Biochemist: The target is glucokinase from Gammaproteobacteria: MQSSKYIVADIGGTNARFASVNSATCHLANVQVFPCAEFPFLLQAIEAYIDSQDTSVLEAVCLAVAGPVDTDPIDLPNNHWSFRREELERSLGIPVKVINDFSAQVLSIANLESTELRRLGSARPKGQGVTAVIGPGTGLGVSALMPSGDILPSEAGHVGFAPADSHQSDLLEVLRKRYRRISAERILSGPGLANLYWANCHLQGQCRELPAAEVTAGAQANDPICRKTIDDFLAILAAFAGDVALMTGASRGVYISGGIVPRMLEFLDEDCFLEHFRAKGRFHDFNAAIPLAIVLAEQPGLQGCARALTLEVGSPGS

The starting design is a 63-residue minibinder: SEEERELDRRERELARQYVEARFAYWDARREGDDERAARLDRELDAIQAEWFEVHDRRRALRR

Predicted starting complex, target first:
Amino acid sequence: MQSSKYIVADIGGTNARFASVNSATCHLANVQVFPCAEFPFLLQAIEAYIDSQDTSVLEAVCLAVAGPVDTDPIDLPNNHWSFRREELERSLGIPVKVINDFSAQVLSIANLESTELRRLGSARPKGQGVTAVIGPGTGLGVSALMPSGDILPSEAGHVGFAPADSHQSDLLEVLRKRYRRISAERILSGPGLANLYWANCHLQGQCRELPAAEVTAGAQANDPICRKTIDDFLAILAAFAGDVALMTGASRGVYISGGIVPRMLEFLDEDCFLEHFRAKGRFHDFNAAIPLAIVLAEQPGLQGCARALTLEVGSPGS
Amino acid sequence: SEEERELDRRERELARQYVEARFAYWDARREGDDERAARLDRELDAIQAEWFEVHDRRRALRR
């Protein structure tokens, strides 16, 4: 019996991660990483992955990419690839779905095992409702799954930074020395962590810069400005997640994904983080009822692509 | 076959031209040179369209 499968990919700036998916079980297999620079065209990378696999029947491809997916062509902002979905479909002879990378992360949430999440506090998802995802990484992604199954198109990582206290107001004023406008992403990202470190050094009369990884390592080595910077990052992230909860009514939860927060979990005080999330004045209890979790899964983008194709097949008529 | 080899050579040349033009396009965008960026964008579209035709035709010969 010949099994049917999907191919899924998470397209980054430097690397593209491919996997196969058994269409009946939705399990990922055969994860491979290709340097994007080795392939002038995305189609060549897809074909190279297909050629490396058994001769299973391919049913569909799903690609998760950064940036907008509703343009023609789709230009990848972080590498040389530009493509039209219809051209890929014609050349491959099978359907090609393209989704935003945070849409993929949102779709993955329903399929994550309990070991793939760290839930904060006691609130748990209930009923039908909104699921929101916030992803600090090279930038700041925000997306949500509506009860209808629709994915919210959002650039909410670019909303203005809202300081919660006088220290954060001082940080804002220092950051404005470098940037005309301070968005949430200017703070809640890898480069944002470096910006915060610089700003904290500036408040101490120092002119120092460190990349994000060295800020984290410095906090682990008990450097007080590095540690203060991690504490500021977590406080601001929690408050931002609380704003997302207010905006979306995310009764199924707000999920923090990406690689940054898992690397600083040792510094996360759960009670403090929850209070920053909930500190919304008379709406404190509203946010207290909203589940909050950190995503620990290794391949949420690929899992989300698999889910997207499974929903397409099981969508109306199944 | 001779046709397959000619298509393969053309395919590789188009790929080289595409990558070169794509980096030039990013340079023009970074520099704010809108006229050059628009010209390169049209060139990229043309290269990509021909590459797909050549690629699909070469693949069809392998059937």

Where does it sit?

Structural biologist: Every structure and outcome here is computed, not measured. Binder helix 1 lies against target loops around Pro40, Phe41, His80 and Ser82. Helix 2 also meets Phe41, reaches target Arg84 and covers the target's helical residues Leu43, Gln44, Glu47, Glu87 and Ser91.

Biochemist: What's the binder mutation p.Ala15Trp likely to do to binding?

Structural biologist: Likely diminish it. Ala15, on helix 1, rests against target Pro40, and with tryptophan the binder cannot be placed reliably. The indole may be too bulky there.

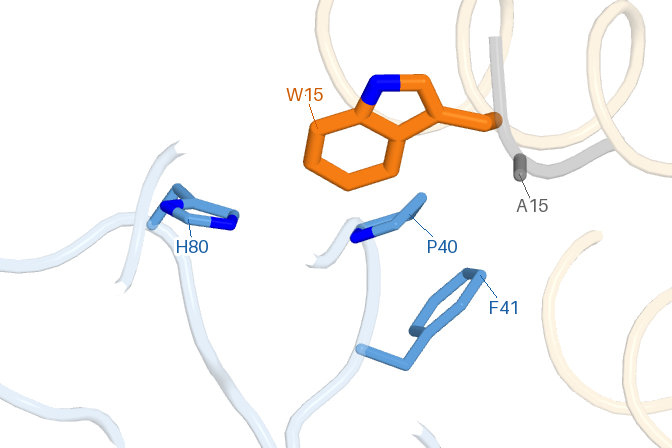
Binder p.Ala15Trp, with the old side chain gray, the new one orange, and target Pro40, Phe41 and His80 blue. The close-ups each come from a single predicted structure, whose polar contacts are dashed; the description keeps to bonds found in a majority of the models.

Biochemist: Is the p.Ala15Gly variant a stronger binder?

Structural biologist: No, it's predicted to bind about as well, so the starting design stays. Without the methyl group, position 15 only grazes target Pro40 and Phe41, and binder Trp26 loses contact with target Asn79 and His80.

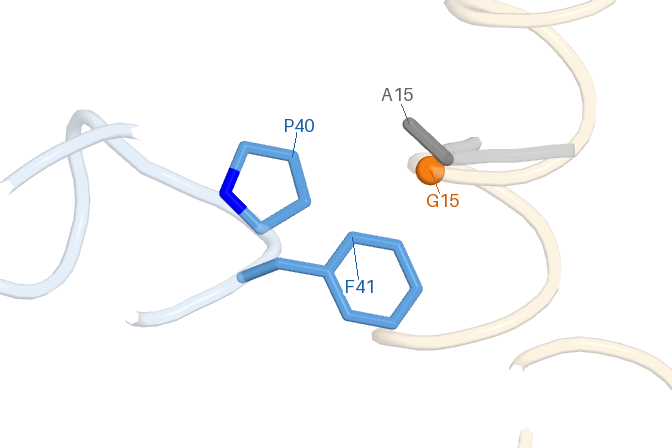
Binder p.Ala15Gly with target Pro40 and Phe41.

Biochemist: Give me a call on p.Phe23Tyr: keep, cut, or indifferent?

Structural biologist: Keep; predicted binding improves, making this the best design so far. Phe23, on helix 1, has no lasting target contact, and tyrosine merely brushes target His80, so the contacts hardly explain the gain.

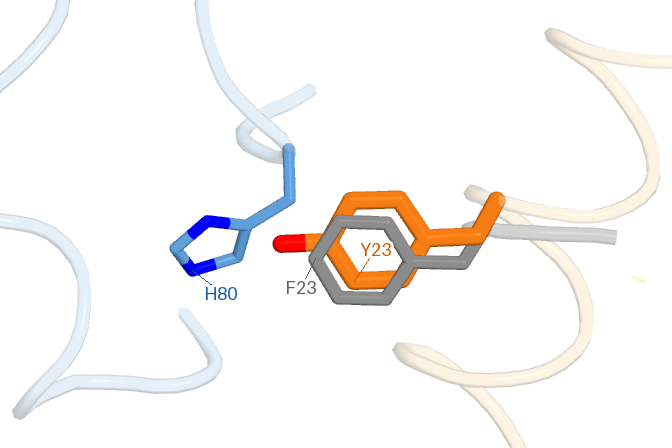
Binder p.Phe23Tyr with target His80.

Biochemist: Assume p.Arg22Asn/p.Arg59Gln is introduced. Is binding predicted to drop?

Structural biologist: No, it's predicted to stay level, and both arginines remain. On helix 1, Arg22 forms a salt bridge with target Asp75 and a hydrogen bond to the target His80 backbone. On helix 2, Arg59 pairs with target Glu47. The shorter, neutral replacements give up these bonds, which suggests they are dispensable here.

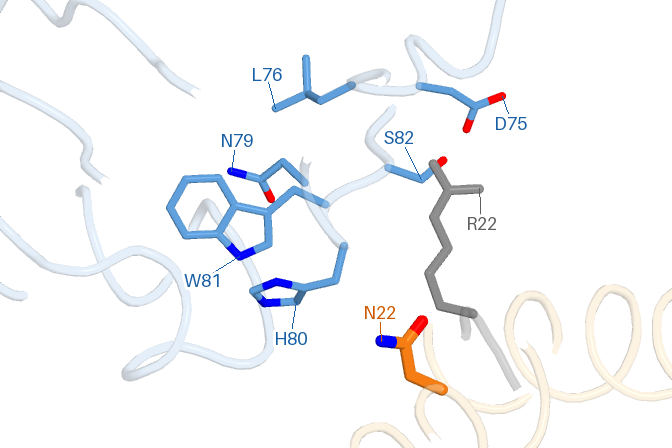
Binder p.Arg22Asn with target Asp75, Asn79, His80 and Ser82.

Biochemist: Does p.Phe52Tyr lose or gain affinity relative to the best design so far?

Structural biologist: It gains predicted affinity and is carried forward. Either ring, on helix 2, lies against target Leu43 and Glu87, while binder Gln48 loses a hydrogen bond to that glutamate. A hydroxyl may suit this partly polar patch, but no new contact accounts for the gain.

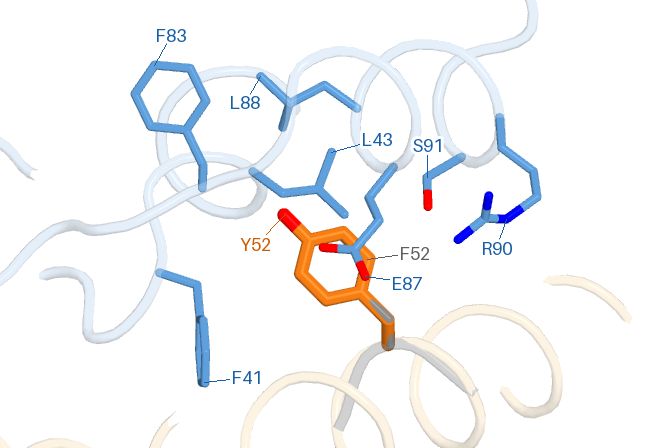
Binder p.Phe52Tyr with target Leu43, Glu87, Leu88 and Ser91.

Biochemist: What's p.Tyr52His/p.His55Met likely to do to binding?

Structural biologist: Likely diminish it greatly. Binder Tyr52 covers target Leu43 and Glu87, and binder His55 hydrogen-bonds to target Glu47; the variant has no dependable placement. A smaller ring and a lost hydrogen-bond donor could both matter, and this trial cannot separate them.

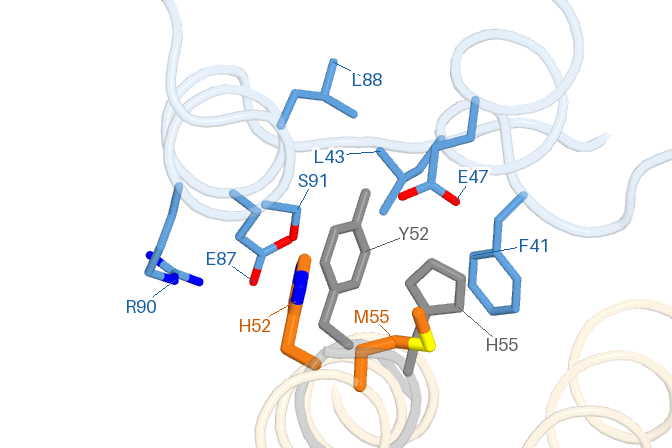
Binder p.Tyr52His/p.His55Met laid onto the earlier design's pose, with target Leu43, Glu47 and Glu87.

Biochemist: Is the p.Trp51Phe variant a stronger binder?

Structural biologist: No, it's predicted to be weaker, so Trp51 stays on helix 2. Phenylalanine touches the same target residues, Phe41, Leu43 and Gln44, with some rearrangement of contacts farther along the helix. I infer that the larger indole fills this mostly hydrophobic patch better.

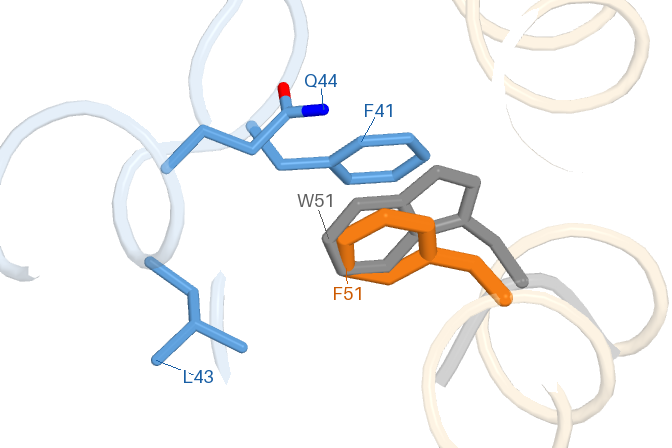
Binder p.Trp51Phe with target Phe41, Leu43 and Gln44.

Biochemist: Keep, cut, or indifferent on p.Tyr18Arg/p.Tyr52Phe?

Structural biologist: Cut; predicted binding worsens sharply, and no trustworthy arrangement emerges. Tyr18, on helix 1, lies against target Phe41 and hydrogen-bonds to the target Ser82 backbone. Earlier designs accommodate binder Phe52, so I suspect the charge introduced beside Phe41, though it isn't tested alone.

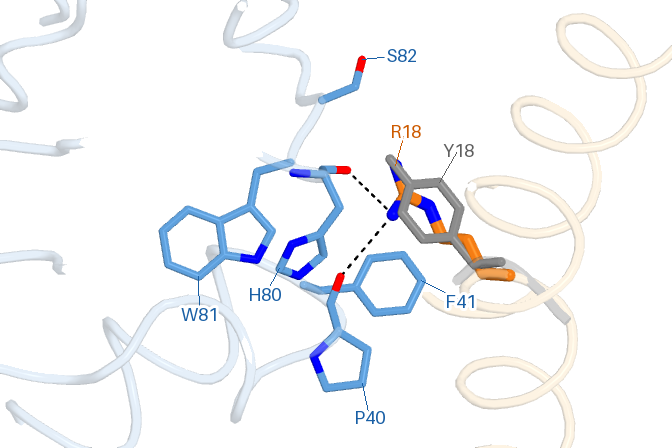
Binder p.Tyr18Arg with target Phe41, His80 and Ser82.

Biochemist: Assume p.Tyr25Gln/p.Arg59Lys is introduced. Is binding predicted to drop?

Structural biologist: No, it's predicted to rise, and both mutations are kept. Binder Lys59 preserves the salt bridge to target Glu47 and adds hydrogen bonds to target Ser91. Binder Tyr52 also reaches that serine, and binder Arg29 pairs with target Asp75. Neither residue at position 25, on helix 1, steadily touches the target, but an indirect contribution is possible.

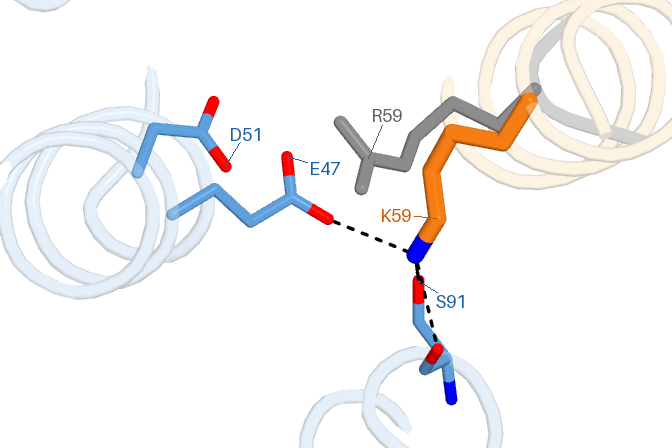
Binder p.Arg59Lys with target Glu47, Asp51 and Ser91.

Biochemist: Does p.Tyr23Pro/p.Arg29Tyr lose or gain affinity?

Structural biologist: Neither, by prediction, so it isn't adopted. Binder position 23 has no steady contact before or after. Binder Tyr29 drops the salt bridge to target Asp75, but binder Arg22 picks it up, perhaps compensating. Proline usually strains a helix, yet no net cost shows here.

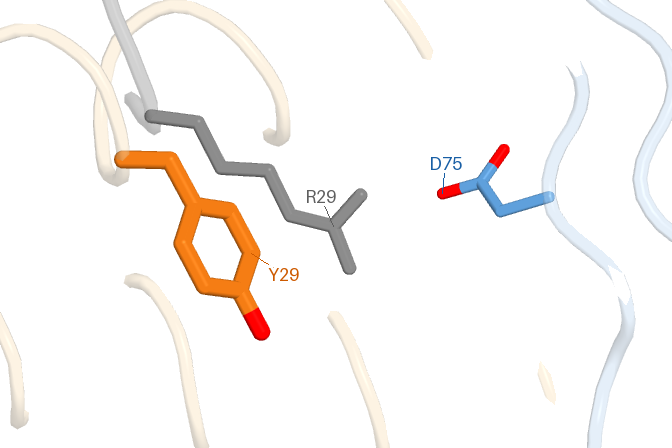
Binder p.Arg29Tyr with target Asp75.

Biochemist: What's p.Arg29Lys/p.Lys59Glu likely to do to binding?

Structural biologist: Likely diminish it severely; the model finds no convincing fit. Binder Arg29 and Lys59 pair with target Asp75 and Glu47, respectively. Position 29 stays positive, whereas position 59 would set one carboxylate against another. Repulsion is plausible, although the mutations aren't separated.

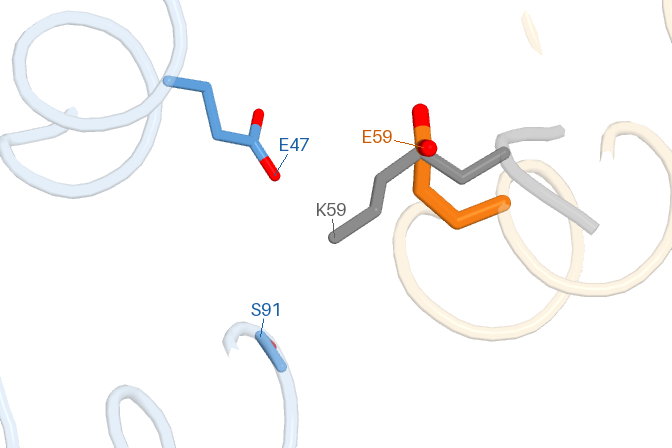
Binder p.Lys59Glu with target Glu47 and Ser91.

Biochemist: Is the p.Tyr18Gln variant a stronger binder?

Structural biologist: No, it's expected to bind about as well, and tyrosine stays. Glutamine still touches target Phe41 and bonds to the target His80 backbone, but misses the Ser82 backbone. New hydrogen bonds from binder Arg22 and Gln48 to target Asn79 and Ser82 may offset that.

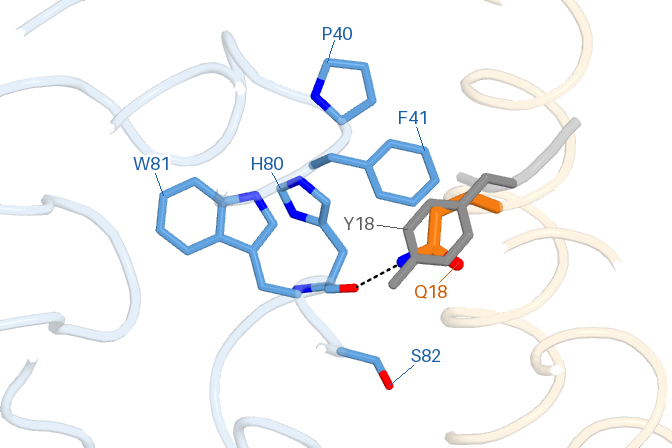
Binder p.Tyr18Gln with target Phe41, His80 and Ser82.

Biochemist: What's your call on p.Arg22Leu/p.His55Phe?

Structural biologist: Cut; modelled binding is far worse. Binder Leu22 still touches target His80 but cannot reproduce arginine's hydrogen bonds to the target Leu76 and His80 backbone, and binder Tyr18 loses its bonds to that loop. Binder Phe55 meets target Leu43, Glu47 and Ser91 without histidine's hydrogen bond to Glu47. Either nonpolar replacement could leave polar target groups unsatisfied.

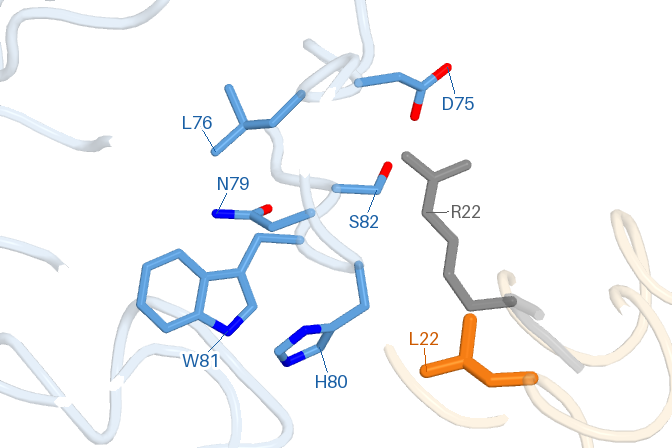
Binder p.Arg22Leu with target Asp75, Leu76 and His80.

Biochemist: Assume p.Arg29Gln/p.Asp56Gly is introduced. Is binding predicted to drop?

Structural biologist: No, it's predicted to stay level, and the best design so far stands. Binder position 29 loses its salt bridge to target Asp75, and position 56, on helix 2, its hydrogen bond to target Ser91. Binder Tyr52 and Lys59 release that serine too. These contacts apparently contribute little.

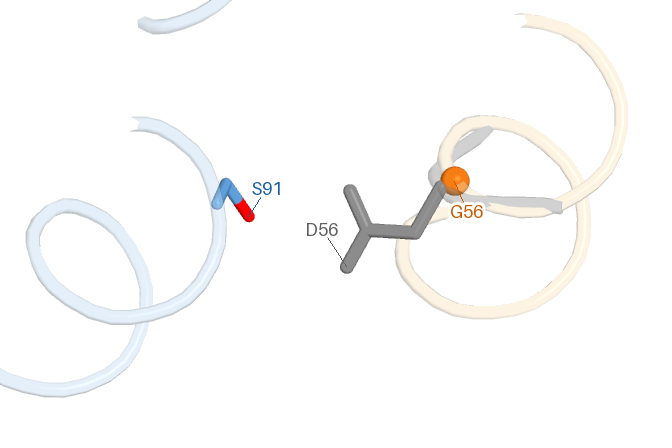
Binder p.Asp56Gly with target Ser91.

Biochemist: Does p.Ala15Gly/p.Tyr18Phe lose or gain affinity?

Structural biologist: It gains computed affinity, and both mutations are kept. Binder Gly15 only skims target Pro40 and Phe41, where alanine sits snugly. Binder Phe18 stays against Phe41 without tyrosine's hydrogen bonds to the target backbone. Meanwhile, binder Val19 reaches target His80, and binder Arg22 adds contacts with target Asn79 and Ser82. Trimming both side chains may let helix 1 settle better. Glycine alone is neutral in the starting design, but Phe18 is never tested without it.

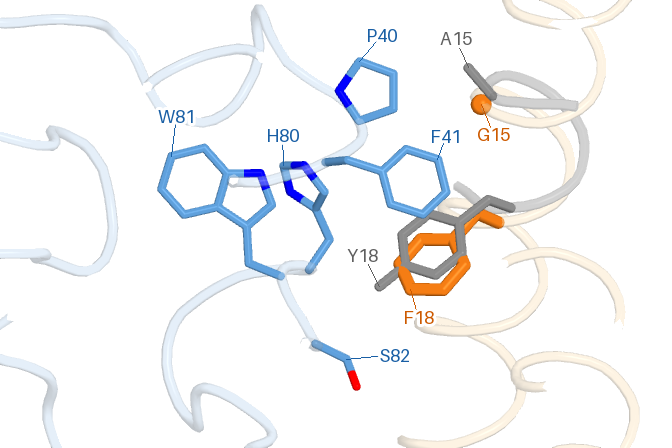
Binder p.Ala15Gly/p.Tyr18Phe with target Pro40, Phe41, His80 and Ser82.

Biochemist: What's p.Gly15Gln/p.Trp51Asp likely to do to binding?

Structural biologist: Likely diminish it drastically, leaving the binder's placement uncertain. Aspartate puts a small, charged group where the indole covers target Phe41, Leu43 and Gln44, while glutamine adds bulk beside target Pro40. Either could be responsible.

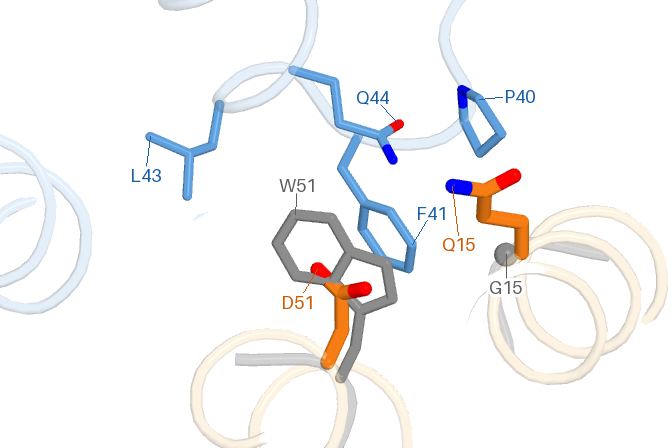
Binder p.Gly15Gln/p.Trp51Asp with target Pro40, Phe41, Leu43 and Gln44.

Biochemist: Which design is best overall?

Structural biologist: The one carrying p.Ala15Gly/p.Tyr18Phe/p.Phe23Tyr/p.Tyr25Gln/p.Phe52Tyr/p.Arg59Lys. It's predicted to bind far better than the start, with a confidently modelled interface.

Its sequence is: SEEERELDRRERELGRQFVEARYAQWDARREGDDERAARLDRELDAIQAEWYEVHDRRKALRR

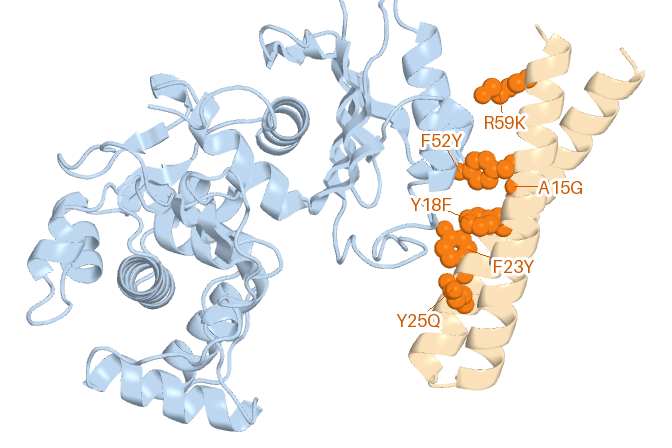
The whole final complex, with the target pale blue, the binder pale orange and side chains that differ from the start as orange spheres.

Biochemist: What does this target want from a binder?

Structural biologist: The predictions favor an aromatic core over target Phe41 and Leu43: tryptophan at binder position 51, tyrosine at 52, and phenylalanine at 18 paired with glycine at 15, although 18 also tolerates glutamine. Tyrosine at 23 helps for unclear reasons.

Around that core, they favor polar partners: binder Arg22 along the target His80 loop, and binder His55 and Lys59 facing target Glu47, though neutral amides at 22 and 59 are tolerated together. Binder Val19, Trp26, Gln48 and Asp45, which pairs with target Arg84, also line the interface but are untested. Binder positions 29 and 56 look forgiving.

The predictions argue against bulk at binder position 15 and a smaller side chain at 51. With less certainty, because these mutations come in pairs, they also disfavor arginine at 18, histidine at 52, nonpolar residues at 22 and 55, and a negative charge at 59.